Shaping a nanobody against a Lar family protein

The target was a Lar family restriction alleviation protein from an unclassified Butyrivibrio. Its binding site lay mainly on β-strands rich in aromatic residues, together with neighbouring loops and the N-terminus.

Target sequence: MNVTRIEDDRLKPCPFCGEKPWLAQSYAKYGFCSSLDELPEGAEARENRGTEEDPSILWEMKTYRVKCGTSKCFGNHSQYYYLSIDEALKYWNNRV

Starting nanobody: EVQLQASGGGFVQPGGSLRLSCAASGSTSSIYAIGWFRQAPGKEREFVSAIRWRGKPQSYYADSVKGRFTISRDNSKNTVYLQMNSLRAEDTATYYCAPLYDSKYLSGVVYWGQGTQVTVSS

Computed backbone of the complex, before any changes:
């Protein structure tokens, strides 16, 4: 999966190792729709996995999570992805 | 919200078989399908197979696995299985299962389990 690194000065340092974190943008939410008219806002259509007569169009959506600067840090063990930068930032910065 | 956890990976020789399990916990009412995806180091995550969770159990396969992999479900156990036969070195990857949503259901948080490693090596 291609991960896009985003720097954001609003991110507080990692509470475990003190390193500067970064935002990882990737595609980690998936679904099906029956036509392109039903594609959710912000989603990107992929292949139709159904038939022409009964479509099941795979789509994916950008997601965000915060990564610590050190790959082995406990701060990198989150398995949650957020649908906006603001949500990812909010949950990261509210960690005490 | 639903959480899915893949298991059953391992080491196997080319031509061998493995069966992966995907256990669902939480609510499954919003899920259109459950899908298998895989990712090898340095590659993009790719679609492998999916099965509809509601209604008739329509199955879908990537061309690279058709005829070798079979997806099934056991809704009484909230579990999906991927039977992988005739395994090849190029099938080596971390395998994940994930919910595939109806376009009308959107959540602000997505959970991905750790996945299960499948290694096909002689």

All structures and binding effects described here were computed, not measured. Residues are numbered sequentially along each chain, not by an antibody scheme. Each round altered the running best, initially the starting nanobody, whose third binding loop (CDR3) lay against target residues Lys29 to Phe32 and Gln79 to Leu83.

Round 1 changed binder Ala50 to Trp and Asp102 to Ile, and predicted binding worsened greatly. Ala50, in CDR2, had rested against target Phe32, while Asp102 in CDR3 had only grazed target Phe32 and Trp59. The variant could not be placed reliably on the target. An indole may have been too large for a space that suited a methyl group, although the two changes could not be judged separately.

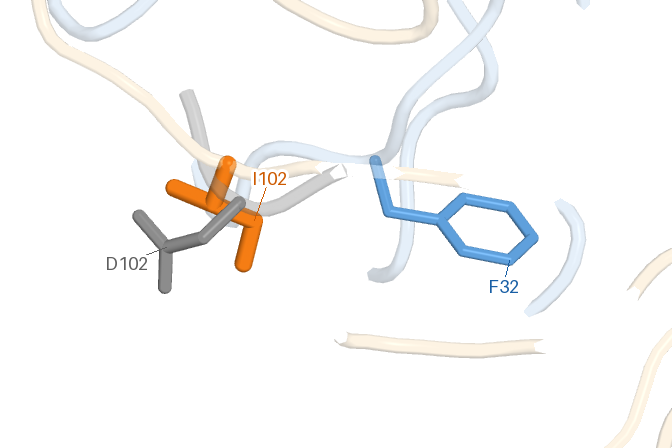
Binder Asp102 to Ile beside target Phe32, overlaid on the earlier pose, with the old side chain gray, the new one orange and the target blue. Each close-up shows one of several predicted models, with close polar atoms joined by dashes; only those that persist from model to model count as bonds in the text.

Introduced together in round 2, Tyr101 to Ala and Tyr111 to Lys produced a loss in predicted binding. In CDR3, Tyr101 had lain against target Lys29 and shared backbone hydrogen bonds with target Tyr30 and Phe32. Tyr111 had contacted target Gln79 and Tyr80, hydrogen bonding to the former. No dependable complex emerged, perhaps because removing both rings left the loop poorly supported.

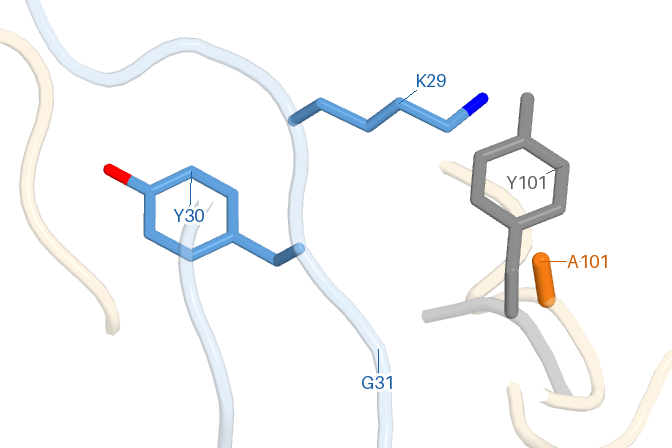
Binder Tyr101 to Ala, with target Lys29, Tyr30 and Gly31.

Once round 3 changed binder Tyr32 to Leu, Leu100 to Trp, Asp102 to Gln and Val110 to Ala, the modelled interaction was severely undermined. Tyr32, in CDR1, had touched target Phe32, and Leu100 had fitted against target Tyr30, Gly31 and Phe32. Val110 had met target Lys29 while pairing its backbone with target Tyr81. The new arrangement was uncertain, but crowding at position 100 and lost packing at 110 were both plausible.

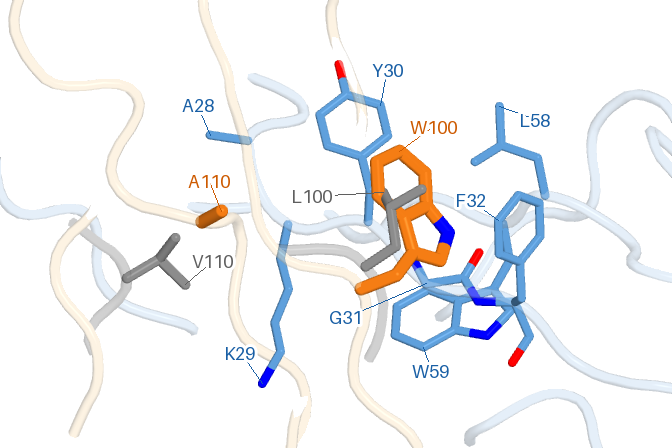
Binder Leu100 to Trp and Val110 to Ala, overlaid on the earlier pose, with target Ala28 through Phe32, Leu58 and Trp59.

Round 4 introduced Leu106 to His, Ser107 to Leu, Val109 to Ile and Tyr111 to Arg, and the result was a decline in predicted binding. Along this stretch of CDR3, Leu106 had touched target Pro40, the Ser107 backbone had hydrogen bonded to target Lys29, and Val109 had leaned on target Tyr80 and Tyr82. Making positions 106 and 111 more polar may have cost packing, though there was no trustworthy structure to confirm it.

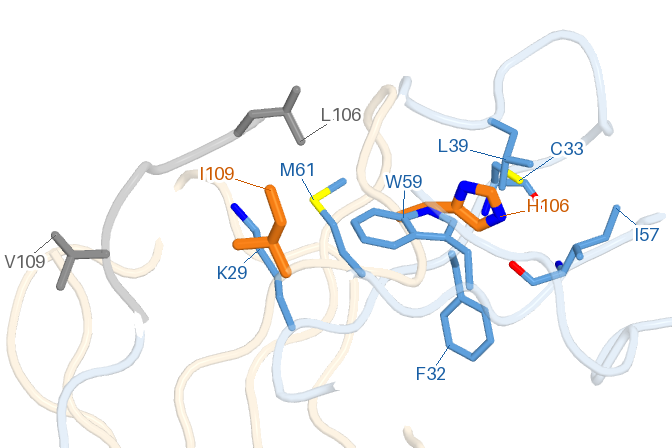
Binder Leu106 to His and Val109 to Ile, overlaid on the earlier pose, with target residues including Lys29, Trp59 and Met61.

In round 5, Ala50 to Ser and Tyr105 to Phe pushed computed binding downward. The first change put a hydroxyl where alanine had met the ring of target Phe32, and the second removed one from a CDR3 residue that only brushed target Lys29. The variant's position was unresolved. Burying a polar group against a nonpolar ring was one possible cost.

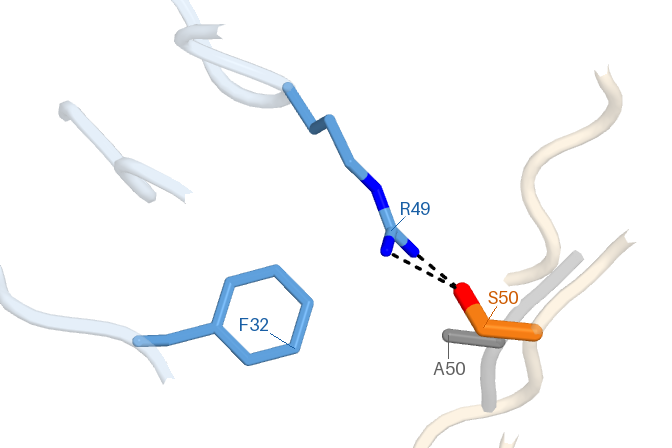
Binder Ala50 to Ser, with target Phe32 and Arg49.

Versus the running best, the round 6 variant, Tyr101 to Arg with Ser103 to Leu, was predicted to bind far worse. Ser103 had hydrogen bonded to the backbone of target Glu38 and touched target Pro40. A leucine side chain cannot make that bond, and arginine would have brought positive charge near target Lys29. Either could have mattered, but the new contacts could not be established.

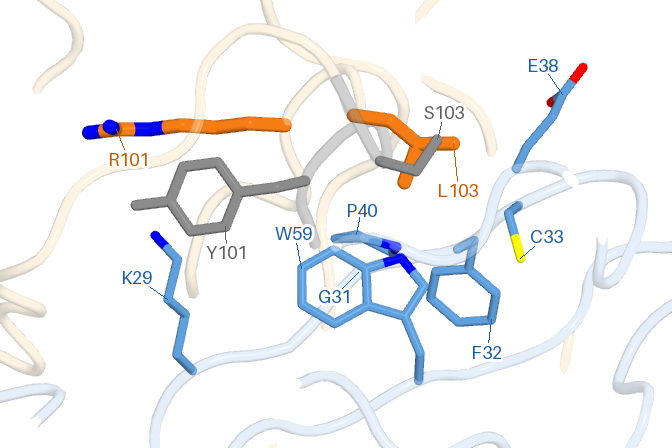
Binder Ser103 to Leu and Tyr101 to Arg, with target residues including Lys29, Glu38 and Pro40.

Round 7 changed Tyr101 to Ile and Tyr111 to Arg, and modelled binding worsened sharply. No convincing complex formed without the two tyrosines. Isoleucine kept position 101 hydrophobic, but its branched shape may have been a poor substitute for a flat ring beside target Lys29. Arginine could equally have disturbed the contact with target Gln79 and Tyr80.

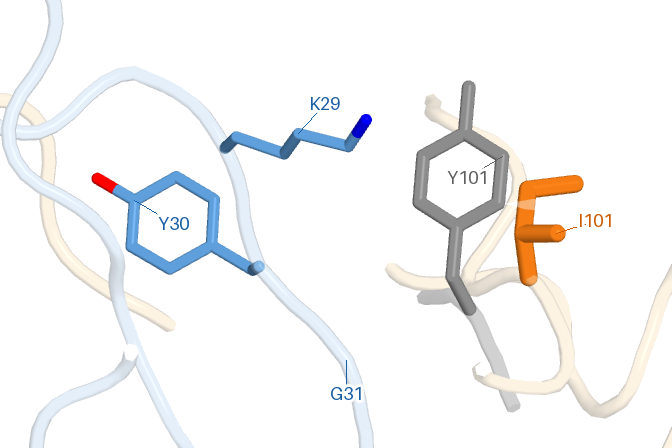
Binder Tyr101 to Ile, with target Lys29, Tyr30 and Gly31.

Introduced in round 8, Ser103 to Met and Ser107 to Asn produced a loss in expected binding. Methionine could not reproduce the serine's hydrogen bond to the backbone of target Glu38, whereas position 107 had bonded through its own backbone, which asparagine retained. This cast more suspicion on position 103, although the variant's placement was unclear. The starting nanobody remained the running best.

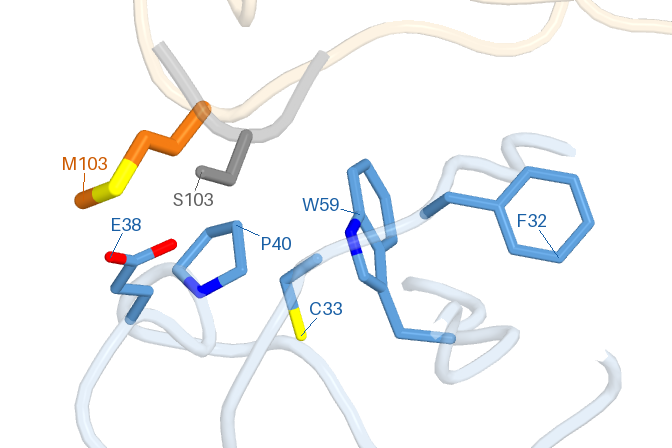
Binder Ser103 to Met, with target residues including Glu38, Pro40 and Trp59.

Once round 9 changed Ser107 to Asp and Val109 to Tyr, the predicted interaction was strengthened. Tyr109 met target Tyr80 and Tyr82, as valine had. Asp107 lost the backbone hydrogen bond to target Lys29 and only skimmed that residue and target Leu83, while binder Tyr101 gained a contact with target Trp59. A broader packing surface, attraction to the lysine or a resettling of the loop might have contributed. Both changes were carried forward.

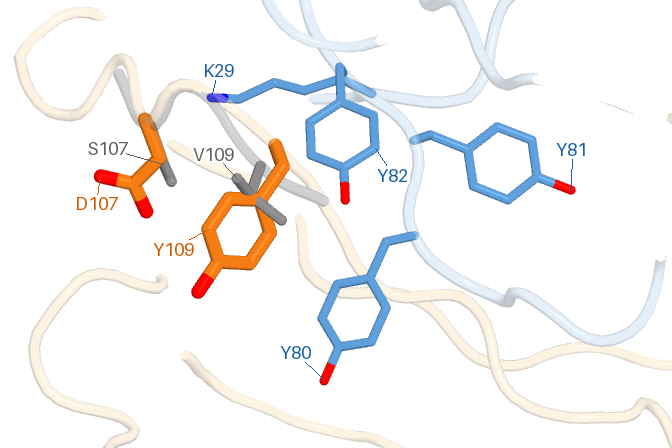
Binder Val109 to Tyr and Ser107 to Asp, with target Lys29, Tyr80, Tyr81 and Tyr82.

Round 10 introduced Ala50 to Ser and Leu100 to Ile, and a steep decline in predicted binding followed. Both original residues had contacted target Phe32, and the variant had no well-defined binding mode. Isoleucine is the same size as leucine but branches nearer the backbone, so it may have fitted poorly over target Tyr30 and Gly31. Ser50, present in the round 5 loss as well, was also suspect.

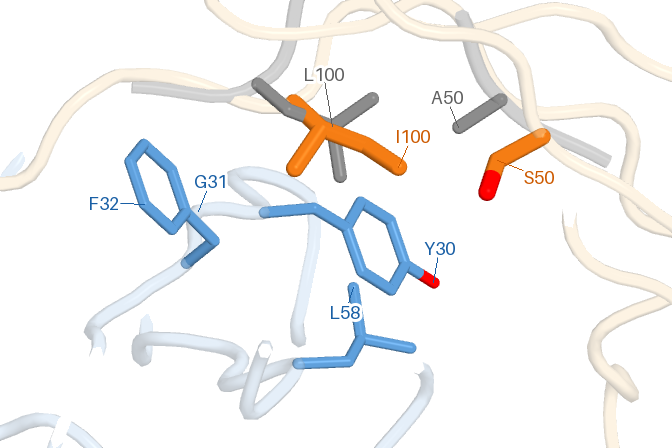
Binder Leu100 to Ile and Ala50 to Ser, with target Tyr30, Gly31, Phe32 and Leu58.

In round 11, Tyr109 to Ile and Tyr111 to His pushed modelled binding downward. Ile109 still reached target Tyr80 and Tyr82, and His111 still lay against target Gln79 and Tyr80, but the hydrogen bond to Gln79 disappeared. The shorter histidine perhaps could not span the distance. A new hydrogen bond from binder Tyr32 to target Ser56 and a salt bridge from binder Arg52 to target Asp54 did not compensate.

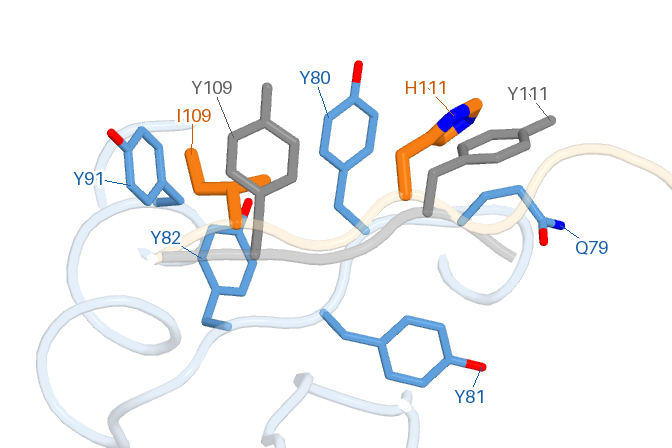
Binder Tyr109 to Ile and Tyr111 to His, with target Gln79 through Tyr82 and Tyr91.

Versus the running best, the round 12 variant, with Arg54 to Lys, Asp102 to Gly, Asp107 to Ser and Tyr109 to Gly, was predicted to bind better. Gly109 exchanged ring packing for a backbone hydrogen bond to target Tyr80, and the backbone of binder Gly108 switched partners from target Leu83 to target Lys29. Gly102 lightly touched target Phe32, Pro40 and Trp59, while binder Ser103 lost its packing against Pro40. Position 107 stayed marginal, and neither residue at CDR2 position 54 made a lasting contact. The glycines may have let CDR3 settle more comfortably, though no single change could be credited. All four were kept.

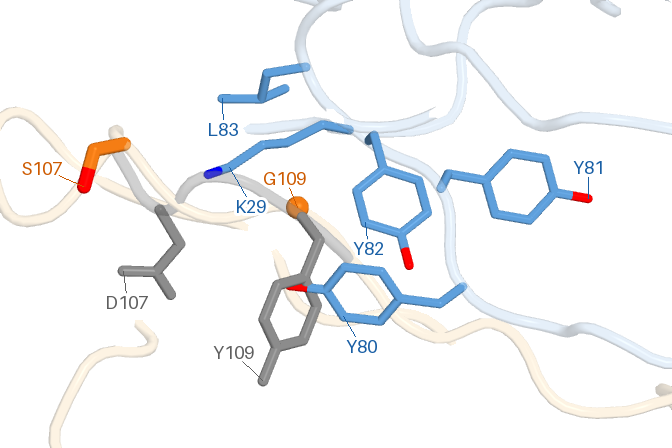
Binder Tyr109 to Gly and Asp107 to Ser, with target Lys29 and Tyr80 through Leu83.

Round 13 changed Leu100 to Tyr and Ser107 to Glu, and computed binding worsened greatly. Ser107 had scarcely met the target, whereas Leu100 had sat against target Tyr30, Gly31 and Phe32. No reliable structure was obtained. Tryptophan, isoleucine and tyrosine at position 100 had now each accompanied a large loss, suggesting a space matched to leucine, although none was tested alone.

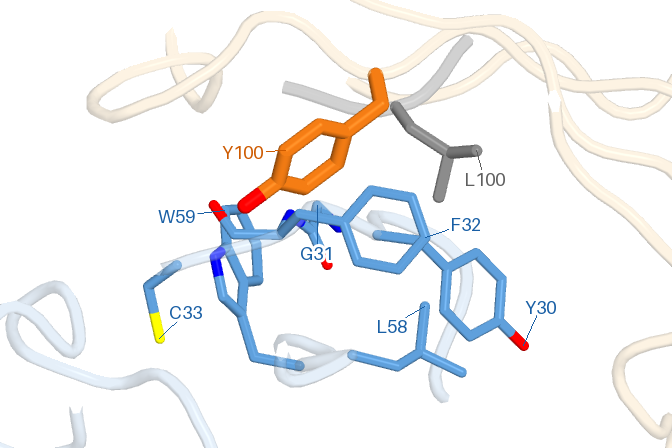
Binder Leu100 to Tyr, overlaid on the earlier pose, with target Tyr30 through Cys33, Leu58 and Trp59.

Introduced in round 14, Gly108 to Glu and Gly109 to Pro produced a gain in predicted binding. Glu108 kept the backbone hydrogen bond to target Lys29, and Pro109 gave up the bond to target Tyr80 but settled against target Tyr82. Elsewhere, binder Leu106 reached target Met61, and framework residues Gln3 and Gln39 gained hydrogen bonds to target Tyr80 and the backbone of target Met1, respectively. Proline restricts the backbone and packs well against aromatic rings, so it may have steadied the loop, but its effect was not separated from that of the glutamate. This variant became the running best.

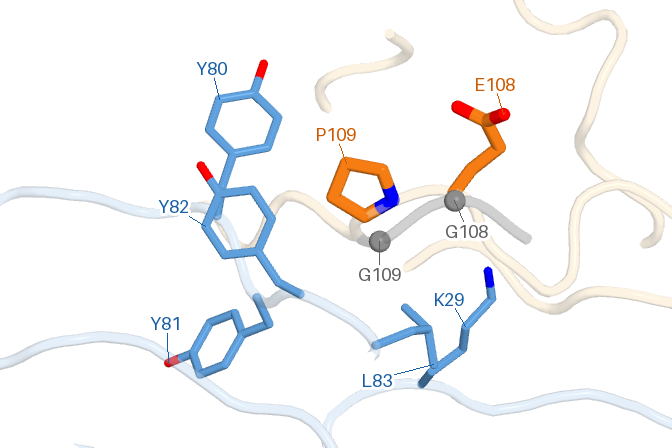
Binder Gly109 to Pro and Gly108 to Glu, with target Lys29 and Tyr80 through Leu83.

Once round 15 changed Gly102 to Phe and Val110 to Glu, the modelled interaction was badly weakened. Val110 had rested against target Lys29, with its backbone bonded to target Tyr81. Glutamate might seem a natural partner for lysine, but much of a lysine side chain is hydrocarbon, which valine may have suited better. Phenylalanine could also have crowded target Phe32 where glycine had just touched it. The complex was too uncertain to distinguish these explanations.

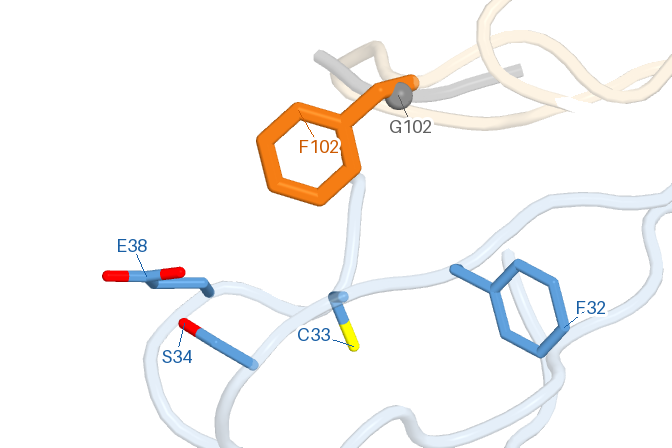
Binder Gly102 to Phe, overlaid on the earlier pose, with target Phe32, Cys33, Ser34 and Glu38.

Round 16 introduced Tyr101 to Asn and Tyr111 to Val, and the result was a large decline in expected binding. Tyr101 had by then been contacting both Lys29 and Trp59 of the target, and Tyr111 still held target Gln79 and Tyr80. The smaller replacements probably could not cover those surfaces. As in the other rounds that removed both rings, no credible binding arrangement was found.

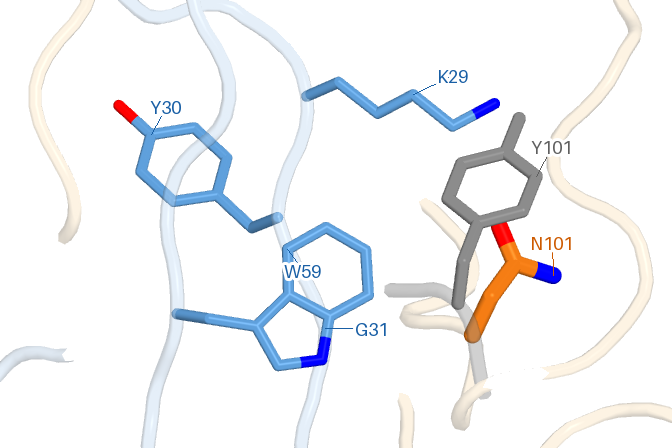
Binder Tyr101 to Asn, with target Lys29, Tyr30, Gly31 and Trp59.

In round 17, binder Tyr32 to Phe and Tyr105 to Trp left predicted binding about where it was. The new phenylalanine still met target Phe32, suggesting that the tyrosine hydroxyl had added little. Position 105 bonded to target Lys29 through its backbone both before and after, a contact that needed no particular ring. The running best was retained.

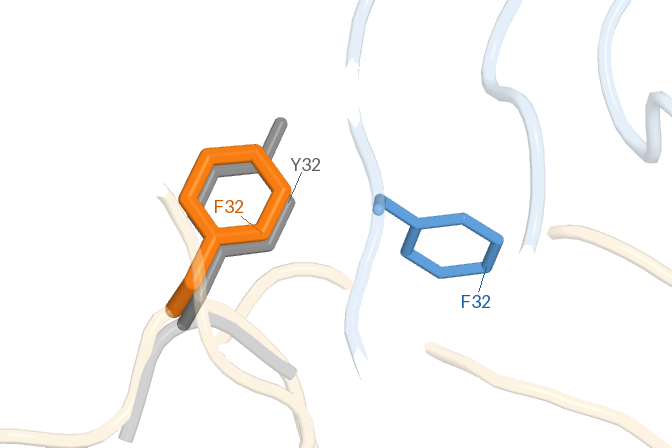
Binder Tyr32 to Phe, with target Phe32.

The best design overall came from round 14 and was predicted to bind far better than the starting nanobody, with a confidently modelled interface. Its net changes were Arg54 to Lys, Asp102 to Gly, Gly108 to Glu and Val109 to Pro, position 107 having returned to serine.

Final nanobody: EVQLQASGGGFVQPGGSLRLSCAASGSTSSIYAIGWFRQAPGKEREFVSAIRWKGKPQSYYADSVKGRFTISRDNSKNTVYLQMNSLRAEDTATYYCAPLYGSKYLSEPVYWGQGTQVTVSS

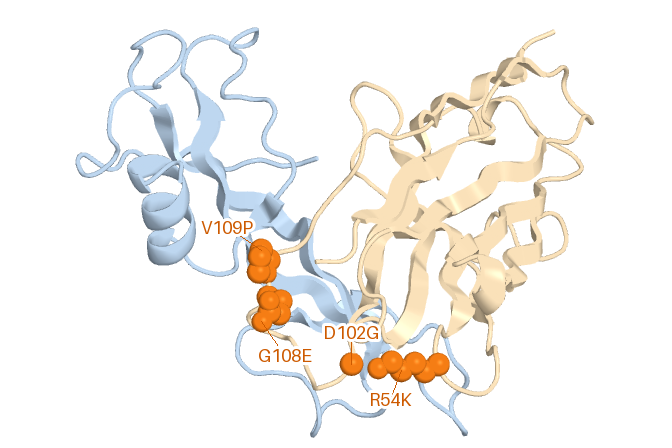
The whole final complex, with the target pale blue, the binder pale orange and the side chains that differ from the start as orange spheres.

The predictions favored a binder whose backbone paired with both target stretches, through Tyr101 at target Tyr30 and Phe32, and through Val110 and Trp112 at target Tyr81 and Gln79. Around target Phe32, they favored a small nonpolar residue at binder position 50, leucine at 100 and an aromatic ring at 32. Tyrosines at 101 and 111, serine at 103, leucine at 106 and valine at 110 were present in every improved design. Framework residues Phe37, Arg45, Phe47, Tyr60 and Trp112 supplied further contacts but were never varied.

The room for predicted improvement lay mainly in the CDR3 residues between these anchors, where the best combination had glycine at 102, glutamate at 108 and proline at 109. Because every round combined changes, these preferences remained inferences. Within that limit, the predictions favored avoiding bulk or polarity at 50, any reshaping of Leu100, large side chains at 102 and 103, a smaller or charged residue at 110, and the loss of either tyrosine at 101 or 111.